Interviewer: What surface does this minibinder cover?

Designer: It covers strands and adjoining loops of a bacterial DUF1934 family protein, where nonpolar side chains lie among polar and charged ones. Every structure here, and every gain, loss or lack of change, is computed rather than measured.

Interviewer: The target sequence is: MENNVNIQTKQVVKQHGNKEKFSHSTQGSWQKRNAEFIRYNEQIDEAQVQVTVKIEDSGVKIIRKGDIKMNLHFVEGEDTITLYEITGGRIPLTVRTHSIIQFVTADGGKLKVHYDLIQDEEKMGTYQYEIIYKEIAK

The binder starts as: MKIKFFYFDPGFKPDVLAKMIVRYLKKQGYEPYLEEDEKYYIILVKLKGKEYAYVFDKSKPGFAKVMTLEEYKEWKKKQ

Predicted complex (target, then binder):
Amino acid sequence: MENNVNIQTKQVVKQHGNKEKFSHSTQGSWQKRNAEFIRYNEQIDEAQVQVTVKIEDSGVKIIRKGDIKMNLHFVEGEDTITLYEITGGRIPLTVRTHSIIQFVTADGGKLKVHYDLIQDEEKMGTYQYEIIYKEIAK
Amino acid sequence: MKIKFFYFDPGFKPDVLAKMIVRYLKKQGYEPYLEEDEKYYIILVKLKGKEYAYVFDKSKPGFAKVMTLEEYKEWKKKQ
Repeated sequence: MENNVNIQTKQVVKQHGNKEKFSHSTQGSWQKRNAEFIRYNEQIDEAQVQVTVKIEDSGVKIIRKGDIKMNLHFVEGEDTITLYEITGGRIPLTVRTHSIIQFVTADGGKLKVHYDLIQDEEKMGTYQYEIIYKEIAK
Repeated sequence: MKIKFFYFDPGFKPDVLAKMIVRYLKKQGYEPYLEEDEKYYIILVKLKGKEYAYVFDKSKPGFAKVMTLEEYKEWKKKQ
């Protein structure tokens, strides 16, 4: 069963002693079966991106399709690999997940992921991704 | 003129993204050249016999422009 939701995303980025915060609000869908799926669209300048957040007992995936193609796989306490596509190649990055925290209610939820991105053993930054989703009331 | 865009996670700052790409291209055996001015980071590199520029606007995190060297020279004159 798939429900319309209001979505708020928040991202905290820490790089070289600097801290930046980003937030966006949009609408999307929430489906709860064996796993949770939250789907929404992003427009970043001219880029059109379809986002799927898959939440399951074993971990979390953030799947981006469209003008940005990047799949992040989070498993608490483990390293995973993502391939970041560019003109001229695909850059392997290590995703090191520190924590995954989720709260789910009858009409929504909140997910928070804290992780590092690493290229060739050099830490590129530390990140927090948060998504809050709530069913749209009638 | 056809300018291609690469869009990236908003958490990649232009300097971090440019460094990441330079490191990767060097590891693959290319010879990228990194330039910087007040507004941009620019990577100039020859890929498979053709010269390209990656252009990162310091004020617009989240994407980069990719063009041929000829397109880059023409684009830069308009800036």

The first variant makes the binder swaps p.Phe5Lys and p.Ala64His. What happens?

Designer: Phe5, on the first strand, grazes target Glu46, while Ala64, on the fifth, has no lasting contact. The pair is computed to be neutral, so the start remains the working design. Lys5 forms a salt bridge with target Glu46 and His64 rests against target Tyr84, without a net benefit.

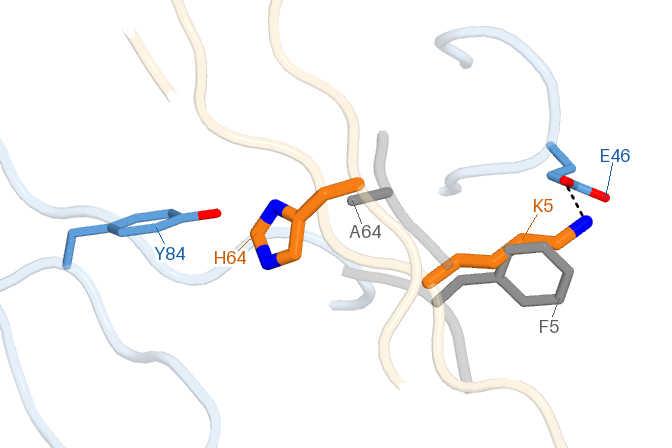
Swaps p.Phe5Lys and p.Ala64His near target Glu46 and Tyr84, with old side chains gray, new ones orange and target residues blue. These views use one predicted model apiece and draw its polar contacts as dashes; the discussion ignores those that don't recur across predictions.

Interviewer: What about p.Phe6Tyr, p.Lys13Glu and p.Phe63Leu?

Designer: Phe6 lies against target Ile86 and Thr87, loop residue Lys13 meets target Gln15 and Glu20, and Phe63 brushes target Asp45. No real change is expected, and the swaps are dropped. Tyr6 hydrogen-bonds to target Thr87 and Leu63 contacts target Ile44 and Asp45, but Glu13 replaces a salt bridge to target Glu20 with like charges, possibly cancelling a gain.

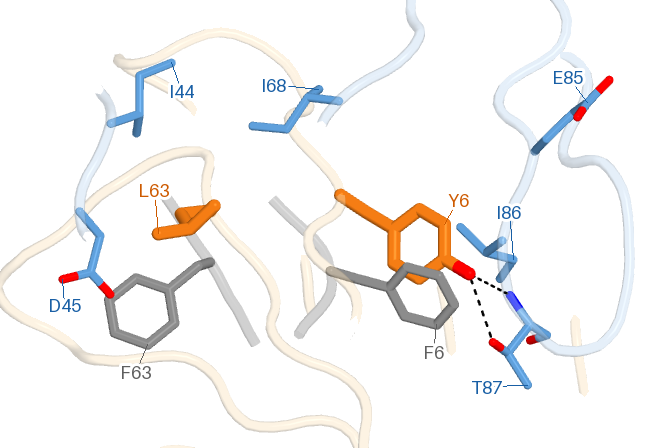
Swaps p.Phe6Tyr and p.Phe63Leu with target Ile44, Asp45, Ile86 and Thr87.

Interviewer: And p.Phe6Tyr with p.Asp9Gln and p.Tyr24Phe?

Designer: Phe6 again starts against target Ile86 and Thr87. Loop residue Asp9 bonds with target Gln11 and Arg64, and helix residue Tyr24 covers target Ile86 and Gly89 through Pro92. This variant is expected to help and becomes the working design. Tyr6 hydrogen-bonds to target Thr87 and Gln9 to target Tyr115, while Phe24 keeps its packing but loses a bond to the target's Arg90 backbone. The new bonds may contribute, though no swap is isolated.

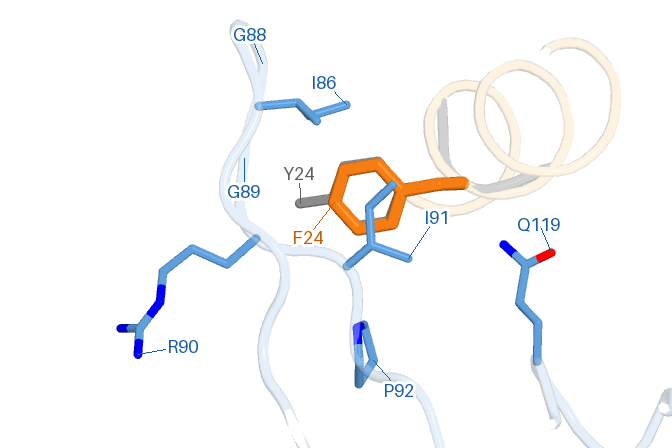
Swap p.Tyr24Phe with target Ile86 and Gly88 through Pro92.

Interviewer: How do p.Phe8Tyr and p.Lys13Ser fare?

Designer: In the binder's loop, Phe8 touches target Met70 and Tyr84, and Lys13 target Gln15 and Asn18. The pair is computed to be unfavorable and is discarded. Tyr8 only skims its neighbors, and Ser13 keeps just a backbone bond to target Gln15. A hydroxyl may suit that greasy patch poorly, but the lost lysine packing could also matter.

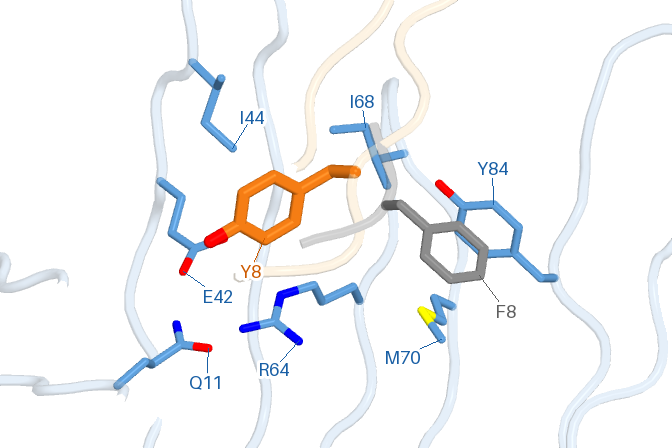
Swap p.Phe8Tyr with target Ile68, Met70 and Tyr84.

Interviewer: What of p.Phe8Asn, p.Tyr30Leu and p.Tyr52Phe?

Designer: Phe8 sits on target Met70 and Tyr84, loop residue Tyr30 grazes target Gly88, and fourth-strand Tyr52 contacts target Thr87. These are expected to hurt greatly and are left behind. None of the new residues holds a steady contact. Small, polar asparagine probably cannot replace a ring on a nonpolar surface, although the other swaps may share the cost.

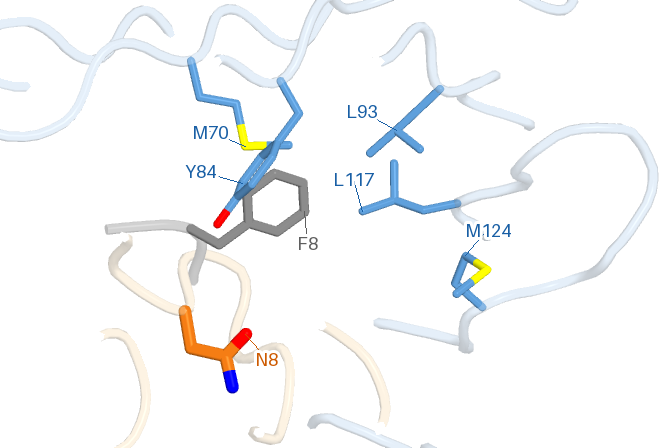
Swap p.Phe8Asn with target Met70, Tyr84 and Leu93.

Interviewer: What does p.Phe63Met do alone?

Designer: Phe63, on the fifth strand, now lies against target Ile44, Asp45 and Ala47. The swap is computed to be favorable and is kept. Met63 has no stable target contact, while binder Tyr7 regains target Asp67. Removing the ring may let nearby residues settle, but the contacts do not clearly explain the gain.

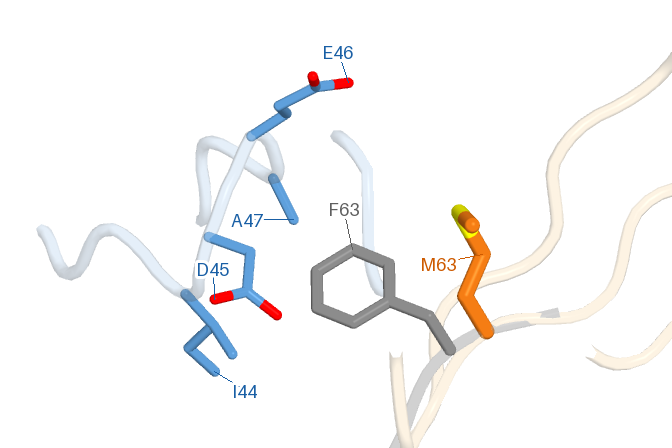
Swap p.Phe63Met with target Ile44 through Ala47.

Interviewer: And p.Phe5Lys by itself?

Designer: Phe5 has no lasting partner here. Lysine is expected to help, and it joins the working design. Its salt bridge with target Glu46 is the likely reason. That bridge also appears in the neutral first variant, so its value seems to depend on the rest of the binder.

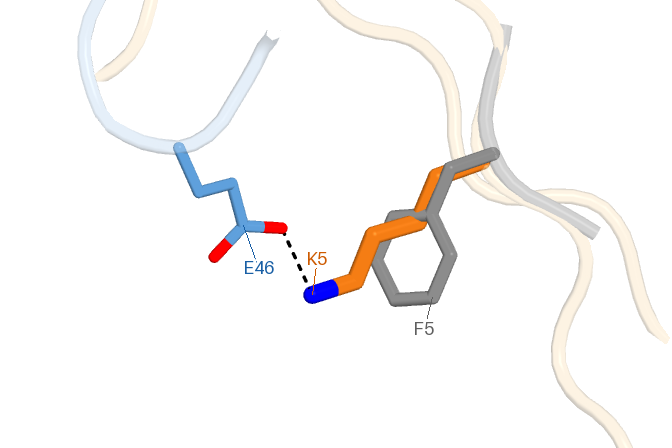
Swap p.Phe5Lys with target Glu46.

Interviewer: What comes of p.Phe8Leu with p.Met63Leu?

Designer: Phe8 leans on target Tyr84, and Met63 has no steady contact. The variant is computed to be strongly unfavorable and is dropped. Leu8 reaches target Met70 and Tyr84, and Leu63 stays unengaged, so the contacts explain little. Perhaps this site needs a broad, flat ring as well as hydrophobicity.

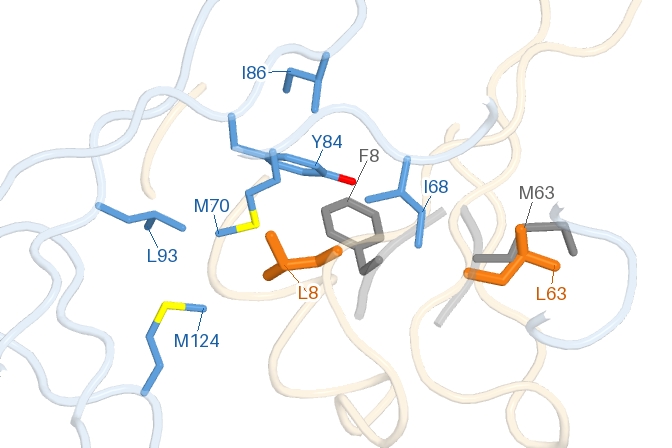
Swaps p.Phe8Leu and p.Met63Leu with target Met70, Tyr84 and Leu93.

Interviewer: Suppose p.Met63Leu comes with p.Val16Ile?

Designer: Met63 is unengaged, and helix residue Val16 brushes target Gln15 and Met124. The computed effect is neutral, and neither is kept. Ile16 settles against target Gln15, and Leu63 grazes target Glu46. Since Leu63 seems tolerated, Leu8 probably accounts for the preceding loss.

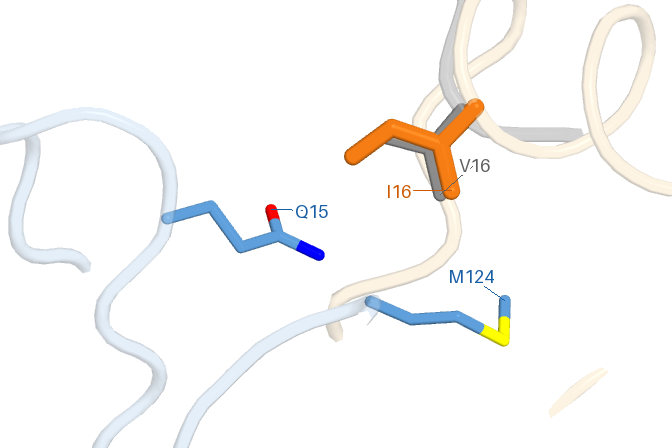
Swap p.Val16Ile with target Gln15 and Met124.

Interviewer: How about p.Arg23Lys?

Designer: Arg23, on the helix, hydrogen-bonds to target Gln119 and touches target Glu122. Little difference is expected, so arginine stays. Lys23 bonds to the target's Gln119 backbone and forms a salt bridge with its Glu122, suggesting that either long, positive side chain serves.

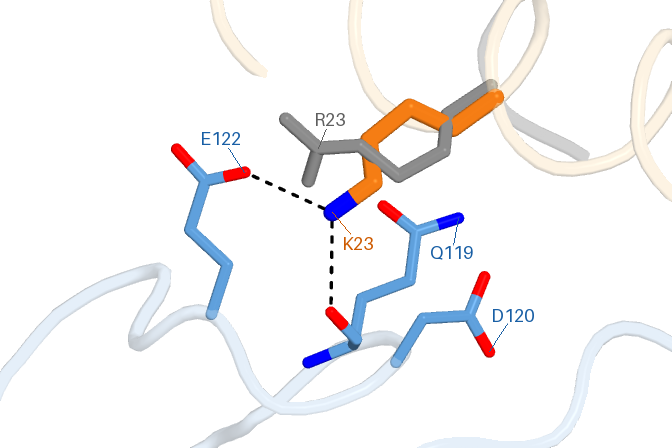
Swap p.Arg23Lys with target Gln119, Asp120 and Glu122.

Interviewer: And p.Phe8Leu together with p.Phe12Val?

Designer: Phe8 meets target Tyr84, and Phe12, in the same loop, covers target Leu117 and Met124. This pair is expected to hurt badly and is set aside. Leu8 contacts target Met70, Tyr84 and Leu93, while Val12 hardly reaches target Gln15 and Tyr127. Both variants carrying Leu8 fall sharply, which points to that swap, though Val12 is not separated from it here.

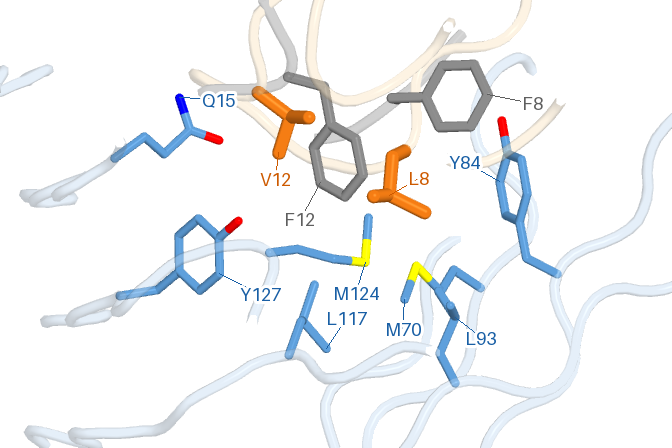
Swaps p.Phe8Leu and p.Phe12Val with target Met70, Tyr84, Leu117 and Met124.

Interviewer: What follows from p.Tyr7Asn and p.Leu47Thr?

Designer: First-strand Tyr7 hydrogen-bonds to target Glu46 and lies across target Ala47, Asp67 and Ile68. Third-strand Leu47 skims target Thr87 and Gly88. The result is computed to be very unfavorable, so neither carries forward. Asn7 shifts to target Ile44 and Asp45, Thr47 loses touch, and binder Lys5 trades target Glu46 for Asp67. The shorter asparagine plausibly cannot span the tyrosine's site, but Thr47 may also contribute.

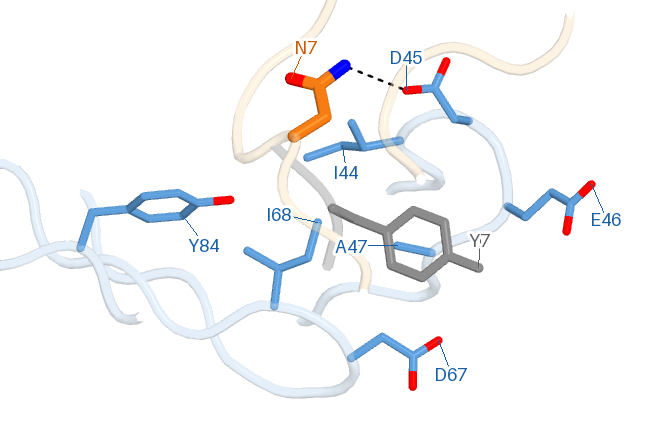
Swap p.Tyr7Asn with target Asp45, Glu46, Asp67 and Ile68.

Interviewer: What does p.Lys27Tyr change?

Designer: Lys27, on the helix, makes a salt bridge with target Asp120. The swap is computed to be neutral, and lysine remains. Tyr27 only brushes that aspartate, so the bridge appears dispensable, as salt bridges competing with water often are.

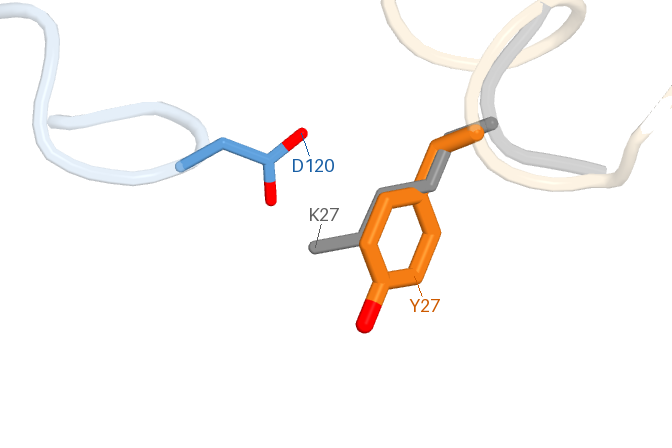
Swap p.Lys27Tyr with target Asp120.

Interviewer: And p.Phe12Val with p.Ile21Val?

Designer: Phe12 covers target Leu117 and Met124, and helix residue Ile21 touches target Ile86. Together the swaps are expected to help, and both enter the working design. Val12 rests on target Tyr127, Val21 grazes target Ile86 and Ile91, and binder Tyr6 and Phe8 pick up contacts. Smaller side chains may let those rings seat better, though neither swap can claim the gain alone.

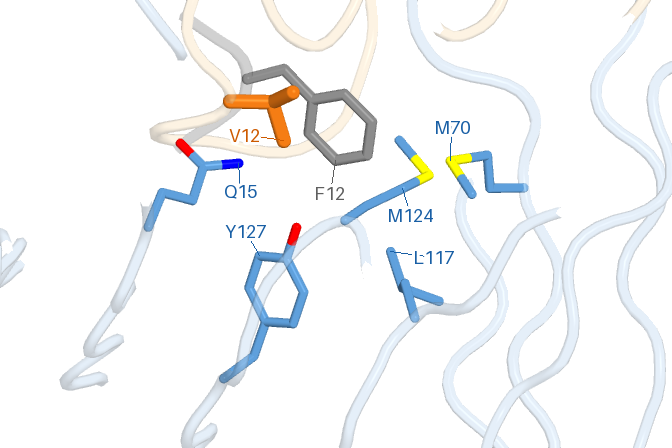
Swap p.Phe12Val with target Leu117, Met124 and Tyr127.

Interviewer: How does p.Ala64His do alone?

Designer: Ala64 now just reaches target Ile86. Histidine is expected to leave things about level and is not adopted. It only skims target Tyr84 and Ile86, probably too lightly to matter.

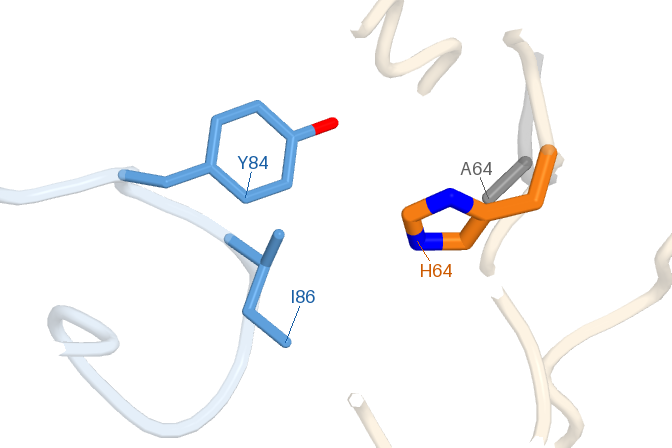
Swap p.Ala64His with target Tyr84 and Ile86.

Interviewer: What about p.Tyr6Phe?

Designer: Tyr6 lies along target Glu85 through Thr87, hydrogen-bonding to that threonine's backbone and side chain. The reversal is expected to hurt, so tyrosine stays. Phe6 retains only target Ile86, and binder Tyr52 and Tyr54 lose their packing against target Thr87. This isolates the hydroxyl, which likely holds that target loop against the binder.

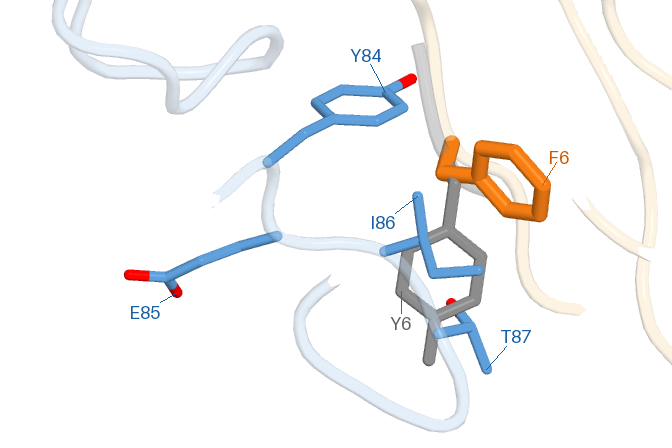
Swap p.Tyr6Phe with target Tyr84 through Thr87.

Interviewer: And p.Tyr7Phe, p.Gln9Val and p.Val16Ile?

Designer: Tyr7 hydrogen-bonds to target Glu46, Gln9 does so to target Tyr115, and Val16 touches target His16 and Met124. The set is computed to be highly unfavorable and is dropped. Phe7 moves to target Tyr84 and Ile86, Val9 lands on target Met70, Tyr84 and Leu93, and Ile16 adds target Gln15. Binder Tyr6 also loses its bonds to target Thr87. Without its polar anchors the segment may slip, though no single swap can be blamed.

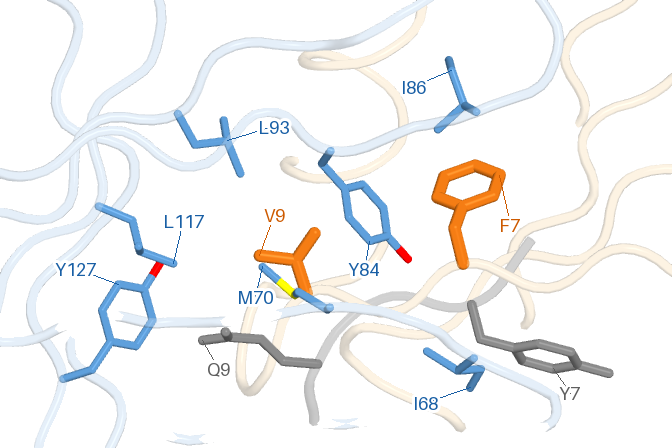
Swaps p.Tyr7Phe and p.Gln9Val with target Met70, Tyr84, Ile86 and Leu93.

Interviewer: Which design is best overall?

Designer: The one carrying p.Phe5Lys, p.Phe6Tyr, p.Asp9Gln, p.Phe12Val, p.Ile21Val, p.Tyr24Phe and p.Phe63Met. It is computed to be far more favorable than the start, with a confidently predicted interface. Its sequence is: MKIKKYYFQPGVKPDVLAKMVVRFLKKQGYEPYLEEDEKYYIILVKLKGKEYAYVFDKSKPGMAKVMTLEEYKEWKKKQ

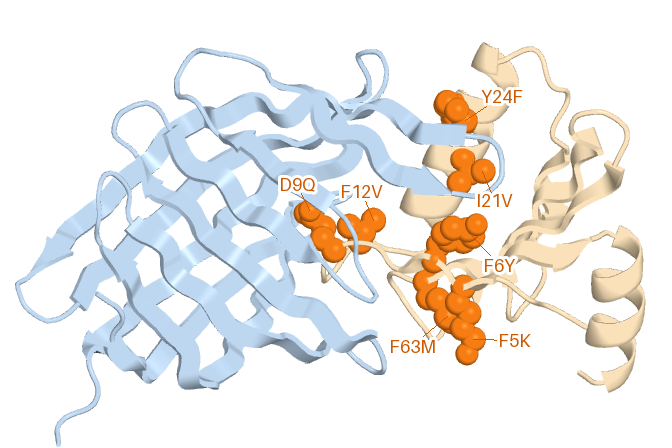
The final complex, with the target pale blue, the binder pale orange and side chains that differ from the start as orange spheres.

Interviewer: So what does this target want from a binder?

Designer: The predictions favor an aromatic run at binder positions 6 to 8. Tyr6 offers a hydroxyl to target Thr87, Tyr7 reaches target Glu46 and Asp67, and Phe8 covers the target's nonpolar patch around Met70, Tyr84 and Leu93. On either side they favor a positive Lys5 near target Glu46 and, less certainly, a polar Gln9 facing target Tyr115. On the helix, Met20 and Phe24 supply nonpolar packing around target Ile91, though their own contributions are not isolated.

They also favor methionine over phenylalanine at binder position 63, and valines at 12 and 21 together, so more bulk is not always better. Binder positions 23, 27 and 64 tolerate the swaps tried. The predictions argue against removing the Tyr6 hydroxyl and, from combined swaps, against replacing Tyr7 or making Phe8 smaller or more polar.